Engineer: The target is a fungal p53 and DNA damage-regulated protein 1. Its sequence: MEYIPILTERERLAEDILTNKQLAIDYDRTRNTNREALAKLKKEPLNSQKNVWVNLGDFFVKLEKDNVKTYIEKDQKNLEKEISSLRDTIKQKTMELEKLETGEIKKMKGFELRGITANDLYNITGVNKEFGFDE

The binder is a nanobody, starting as: QVQLQESGGGLVQAGGSLRLSCAASGSNFIIRIMGWYRQAPGKEREFVAAIFMTGVPMYRDSVKGRFTISRDNAKNTVYLQMNSLKPEDTAVYYCAASISQDGRSALYWGQGTQVTVSS

This is the structural model for those sequences.
Amino acid sequence: MEYIPILTERERLAEDILTNKQLAIDYDRTRNTNREALAKLKKEPLNSQKNVWVNLGDFFVKLEKDNVKTYIEKDQKNLEKEISSLRDTIKQKTMELEKLETGEIKKMKGFELRGITANDLYNITGVNKEFGFDE
Amino acid sequence: QVQLQESGGGLVQAGGSLRLSCAASGSNFIIRIMGWYRQAPGKEREFVAAIFMTGVPMYRDSVKGRFTISRDNAKNTVYLQMNSLKPEDTAVYYCAASISQDGRSALYWGQGTQVTVSS
């Protein structure tokens, strides 16, 4: 069995993991922006206004306050679901990469008698710690 | 560089329908929110509709119920289905997108597409 298909699969999985981690960072930033916007809508002067100017992801719009609140709350609810789904996907792909590399290590041990781990090759310490991917 | 390309504008009679499309192209970007503004001659550019990255739509009151926004994340494309068009909907429609790239976000604009609704 040749190693070239395994190396290509490793690269594909690693790229998928990195892409999903970057997306999780962007979703978390949006979640924080939404939290700040909802907090501002509860404070004066916005709390007593019916129509407000809001920055919604670089979009500046004047909308009815209750509608803006509803839009942001729906987005926040969906973001929580999407972030949870991303965590699960990253976990799954990380396990798949580890499984693939464990099999690769077993083949190498048959020839060279040396061991390495998946964590030694693909651990992104800062991002993993911030978003809890180190579990 | 990320670019936005609109299509689907044109001339239509009152009560008719049009479907606008806006595709984002480039590499290594994420669209956070995408939508449309419009500008009629002699008027300020105004918000029409947008859709969040999670699929939540948002509409200007005057188009709610007549316009439907949707997005295809795989194609980085947003669609605006415009039904029951009125002469007051006549404007240049500009695609706009909040795009995150390299940890930074900014608003990007298309060139605009003309929508003309005749009575």

What is the site like?

Analyst: It combines helices, strands carrying Leu56, Phe59 and Leu63, and a loop containing Asp58. Numbering is sequential along each chain, not an antibody scheme. All structures and edit effects here are computed predictions, not measurements.

Engineer: What happens on changing the binder's proline 57 to threonine?

Analyst: Pro57, in CDR2, only grazes target Tyr71. Predicted affinity is lower, so the start remains the running best. Threonine is equally peripheral, and the contacts don't explain the loss.

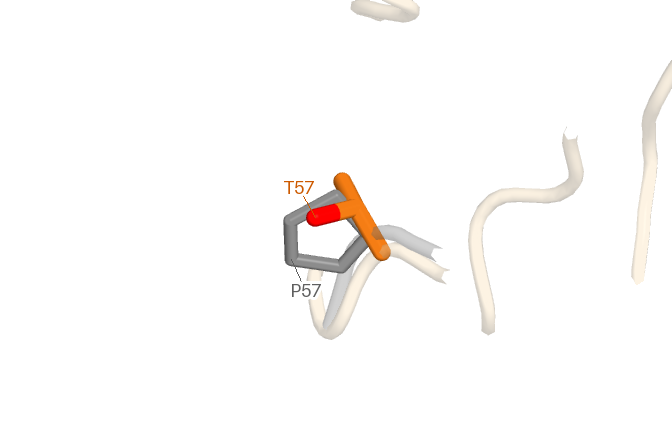
Proline 57 to threonine, old side chain gray and new orange, with no target residue (otherwise blue) near enough to draw. Throughout, dashed lines are the polar contacts of just the one model drawn; the text counts only contacts that most of the models share.

Engineer: And valine 56 to tyrosine with methionine 58 to leucine?

Analyst: In CDR2, Val56 rests on target Lys74 and Asp75, and Met58 on target Leu56, Leu63 and Tyr71. This mutant is predicted to bind far worse. It has no reliable placement; tyrosine may crowd the helix, but either edit could be responsible.

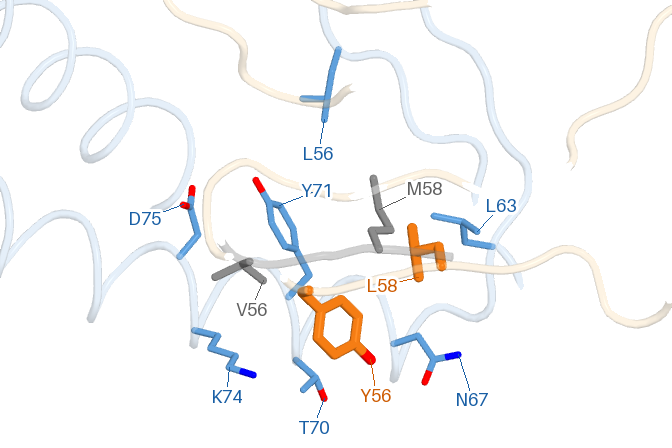
Valine 56 to tyrosine and methionine 58 to leucine, near target Leu63, Tyr71 and Lys74.

Engineer: What about glycine 35 to leucine?

Analyst: Gly35, in CDR1, just reaches target Phe59. Computed binding goes down sharply. The complex is uncertain, perhaps because a side chain has no room there.

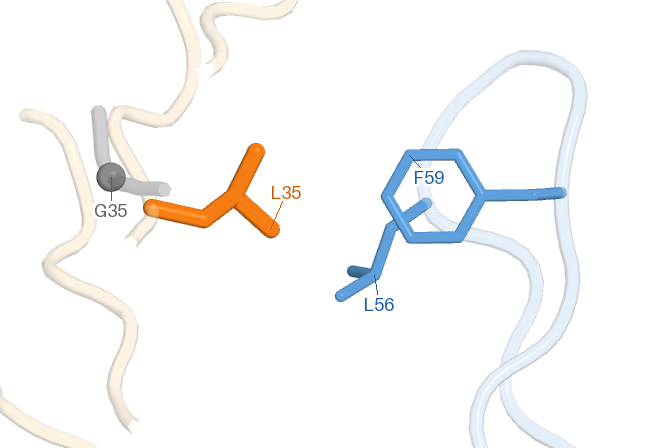
Glycine 35 to leucine, near target Leu56 and Phe59.

Engineer: Valine 56 to tryptophan?

Analyst: This again replaces the valine against target Lys74 and Asp75, and is expected to hurt badly. No dependable pose emerges. Both aromatic replacements are consistent with limited space beside the helix.

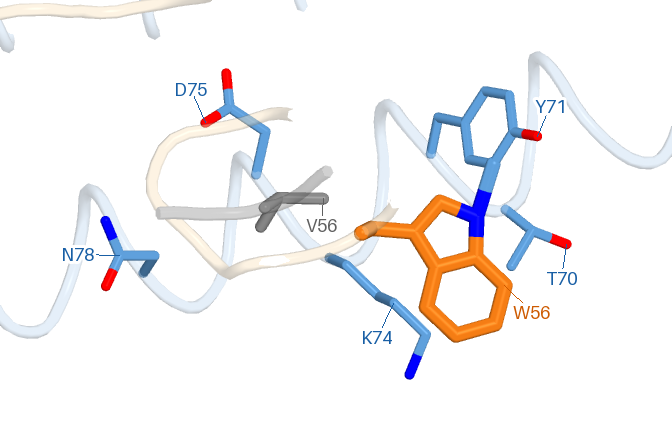
Valine 56 to tryptophan, near target Tyr71, Lys74 and Asp75.

Engineer: How does alanine 106 to arginine fare?

Analyst: Ala106, in CDR3, brushes target Asp58. Predicted affinity is higher, making this the running best. Arg106 hydrogen-bonds to that aspartate through its backbone, and binder Arg32 gains a bond to target Leu56's backbone. With no new salt bridge, a subtle loop adjustment may be the reason.

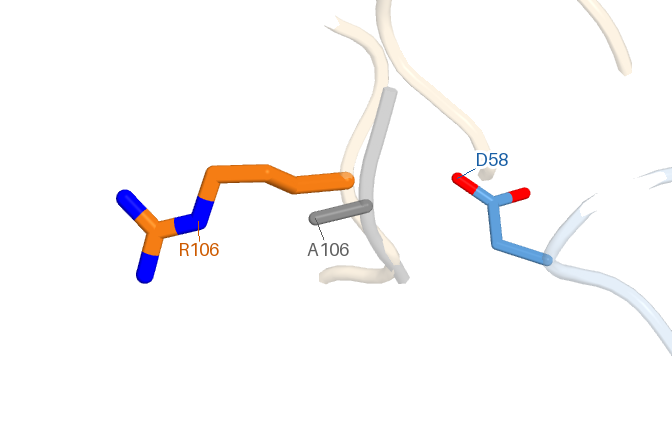
Alanine 106 to arginine, near target Asp58.

Engineer: Phenylalanine 52 to arginine with methionine 58 to isoleucine?

Analyst: Both CDR2 residues touch target Leu56 and Tyr71; Phe52 also meets target Asp75, and Met58 target Leu63. The mutant is expected to be a weaker binder. Arg52 hydrogen-bonds to Tyr71 and forms a salt bridge with Asp75, while Ile58 keeps methionine's partners. Contacts lost by binder Ile30 and Arg32 may outweigh the gains.

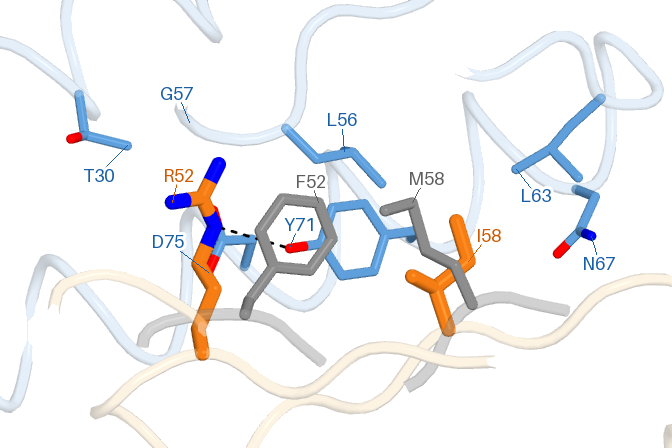
Phenylalanine 52 to arginine and methionine 58 to isoleucine, near target Leu63, Tyr71 and Asp75.

Engineer: And isoleucine 33 to leucine with methionine 53 to arginine?

Analyst: Ile33, in CDR1, lies against target Leu56 and Phe59, and Met53, in CDR2, against target Tyr27. Computed binding goes up, and both edits join Arg106 in the running best. Leu33 keeps the same partners. Arg53 adds contact with target Leu23 and a hydrogen bond to Tyr27, plausibly suiting its long stem and polar tip. Binder Arg32 gains a salt bridge to target Asp26, though it nears the target's like-charged Arg29. Neither edit can take sole credit.

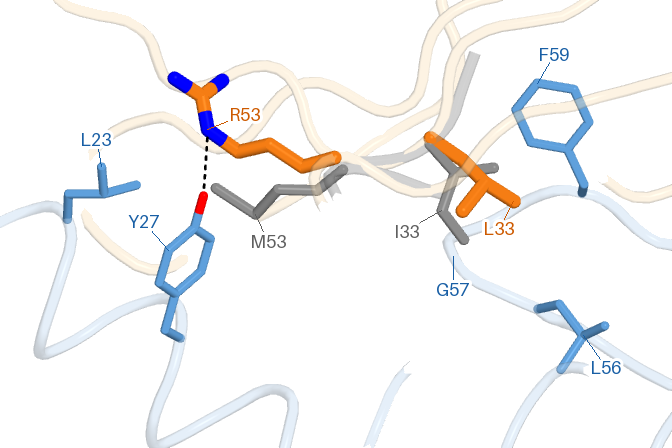
Isoleucine 33 to leucine and methionine 53 to arginine, near target Leu23, Tyr27 and Phe59.

Engineer: What does phenylalanine 52 to leucine do?

Analyst: Phe52 now touches target Tyr71 and Asp75. Predicted affinity is much lower. Leucine retains only Asp75, and binder Ile30 loses target Leu23 and Asp26, suggesting a looser fit beyond the edit itself.

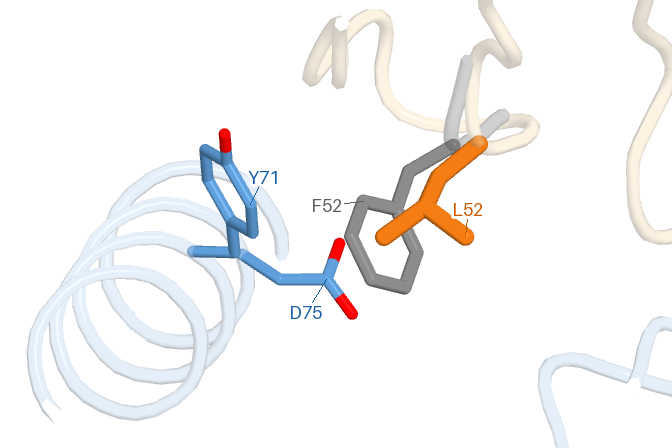
Phenylalanine 52 to leucine, near target Tyr71 and Asp75.

Engineer: Proline 57 to methionine with serine 105 to threonine?

Analyst: Pro57 skims target Tyr71, while Ser105, in CDR3, hydrogen-bonds to target Asp58. The pair is expected to hurt greatly, and its placement is unreliable. Both proline replacements fit a role in shaping the backbone, though Thr105 could contribute here.

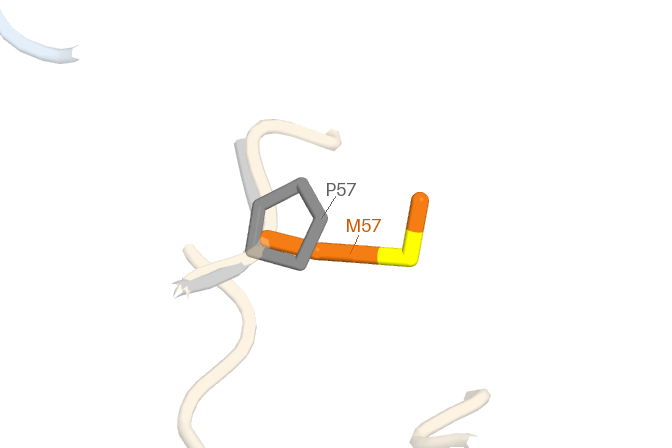
Proline 57 to methionine, with no target residue near enough to draw.

Engineer: How about arginine 53 to valine with arginine 106 to histidine?

Analyst: Arg53 engages target Leu23 and Tyr27; Arg106 by now only brushes target Asp58. The mutant is predicted to bind much worse. His106 stays marginal, while Val53 touches Tyr27 but loses the hydrogen bond and Leu23. Binder Ser98 also releases Asp58, so losses in both loops may matter.

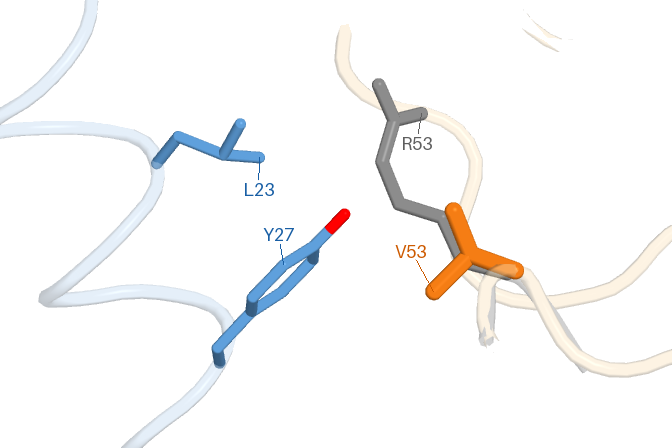
Arginine 53 to valine, near target Leu23 and Tyr27.

Engineer: Phenylalanine 52 to leucine with arginine 53 to methionine?

Analyst: Phe52 meets target Tyr71 and Asp75, and Arg53 target Leu23 and Tyr27. Computed binding goes down steeply. Leucine keeps only Asp75, and methionine only Tyr27, without a hydrogen bond. Leu52 alone is already predicted to be costly, so methionine's share is unclear.

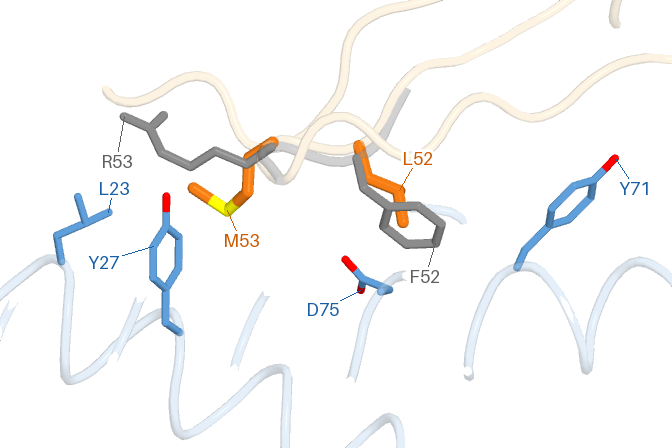
Phenylalanine 52 to leucine and arginine 53 to methionine, near target Tyr27, Tyr71 and Asp75.

Engineer: And arginine 53 to leucine with alanine 97 to tryptophan?

Analyst: Arg53 lies along target Leu23 and Tyr27; Ala97, in CDR3, scarcely meets target Phe59. This is expected to be a far weaker binder, with no trustworthy pose. Losing the polar tip or adding tryptophan's bulk could explain it.

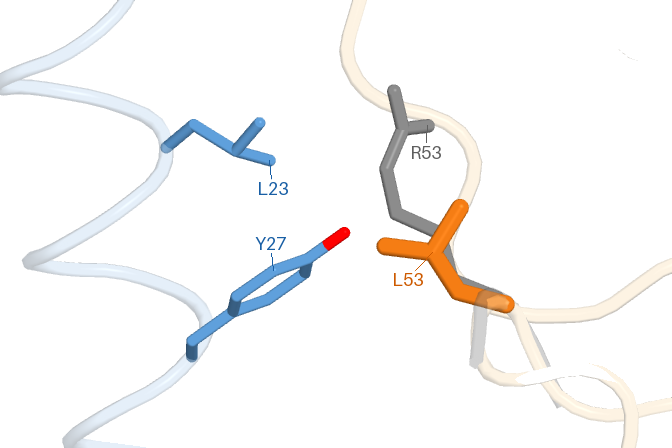
Arginine 53 to leucine, near target Leu23 and Tyr27.

Engineer: What about phenylalanine 52 to serine with methionine 58 to isoleucine?

Analyst: Phe52 contacts target Tyr71 and Asp75, and Met58 now target Leu56 and Tyr71. The mutant is predicted to bind better and becomes the running best. Ser52 keeps Tyr71 and hydrogen-bonds to Asp75, while Ile58 adds target Leu63 and Val68. Binder Thr54 gains a hydrogen bond to target Asn78. A small hydroxyl and a branched hydrophobe may seat the loop better together. Ile58 also appears in the rejected Arg52 mutant, so it is no guarantee by itself.

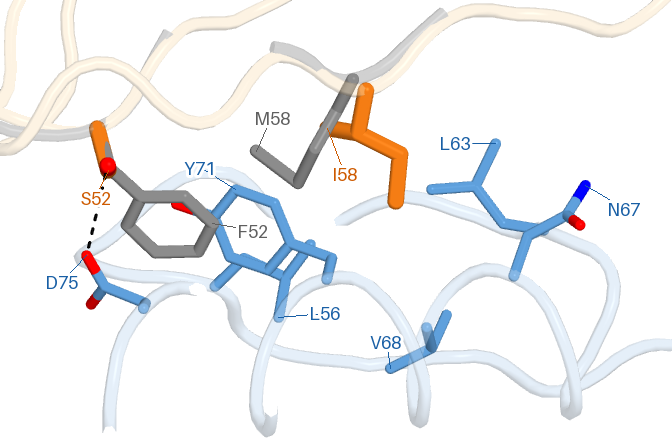
Phenylalanine 52 to serine and methionine 58 to isoleucine, near target Val68, Tyr71 and Asp75.

Engineer: Threonine 54 to tyrosine?

Analyst: Thr54, in CDR2, hydrogen-bonds to target Asp75 and Asn78 and touches target Leu79. Predicted affinity is far lower. Tyrosine reaches further, to target Tyr27 and Glu82, but loses those bonds, which probably matter more than added surface.

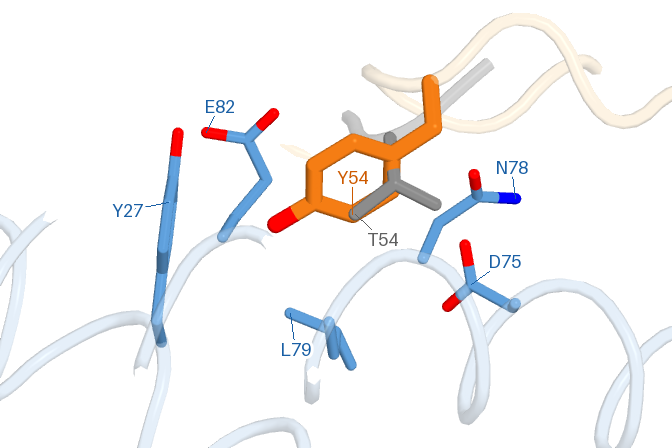
Threonine 54 to tyrosine, near target Tyr27, Asp75, Asn78 and Glu82.

Engineer: And threonine 54 to asparagine with proline 57 to tyrosine?

Analyst: Thr54 bonds to target Asp75 and Asn78, while Pro57 grazes target Tyr71. Computed binding drops a long way, leaving the arrangement uncertain. Disturbed hydrogen bonding, altered loop shape or both may be responsible.

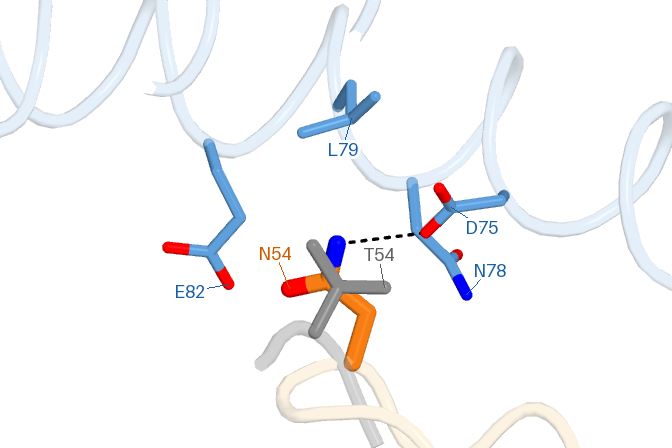
Threonine 54 to asparagine, near target Asp75 and Asn78.

Engineer: How does serine 98 to arginine fare?

Analyst: Ser98, in CDR3, hydrogen-bonds to target Asp58 and the backbone of target Gly57. The edit is expected to hurt. Arginine forms a salt bridge with Asp58 but loses the backbone bond, and binder Leu33 and Phe47 leave target Phe59. Its length may disrupt the close fit.

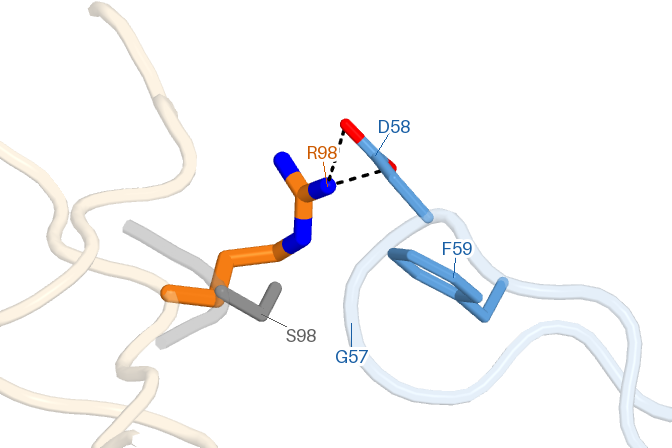
Serine 98 to arginine, near target Gly57, Asp58 and Phe59.

Engineer: Which design is best overall?

Analyst: The one carrying Leu33, Ser52, Arg53, Ile58 and Arg106, predicted to bind far better than the start: QVQLQESGGGLVQAGGSLRLSCAASGSNFIIRLMGWYRQAPGKEREFVAAISRTGVPIYRDSVKGRFTISRDNAKNTVYLQMNSLKPEDTAVYYCAASISQDGRSRLYWGQGTQVTVSS

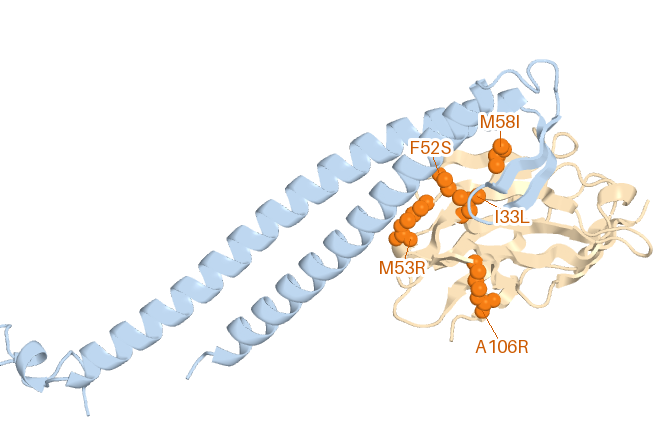
The final complex, target pale blue and binder pale orange, with changed side chains as orange spheres.

Engineer: What does this target want from a binder?

Analyst: The predictions favor hydrophobic cover for its strands. Binder Leu33, Tyr37, Phe47 and Leu107 surround target Phe59, while Ile58 meets target Leu56, Leu63 and the helical Val68.

They favor small hydroxyl side chains at its aspartates: binder Ser52 and Thr54 at target Asp75, and Ser98 and Ser105 at target Asp58. Arginine at binder position 53 appears to suit target Leu23 and Tyr27. The gains at 33, 52, 53 and 58 come from paired edits; only Arg106 is shown to help alone in the predictions.

They also favor keeping binder Pro57 and avoiding bulk at 35, 54 and 56, leucine at 52, and arginine at 52 or 98, where a new salt bridge comes with lost contacts elsewhere.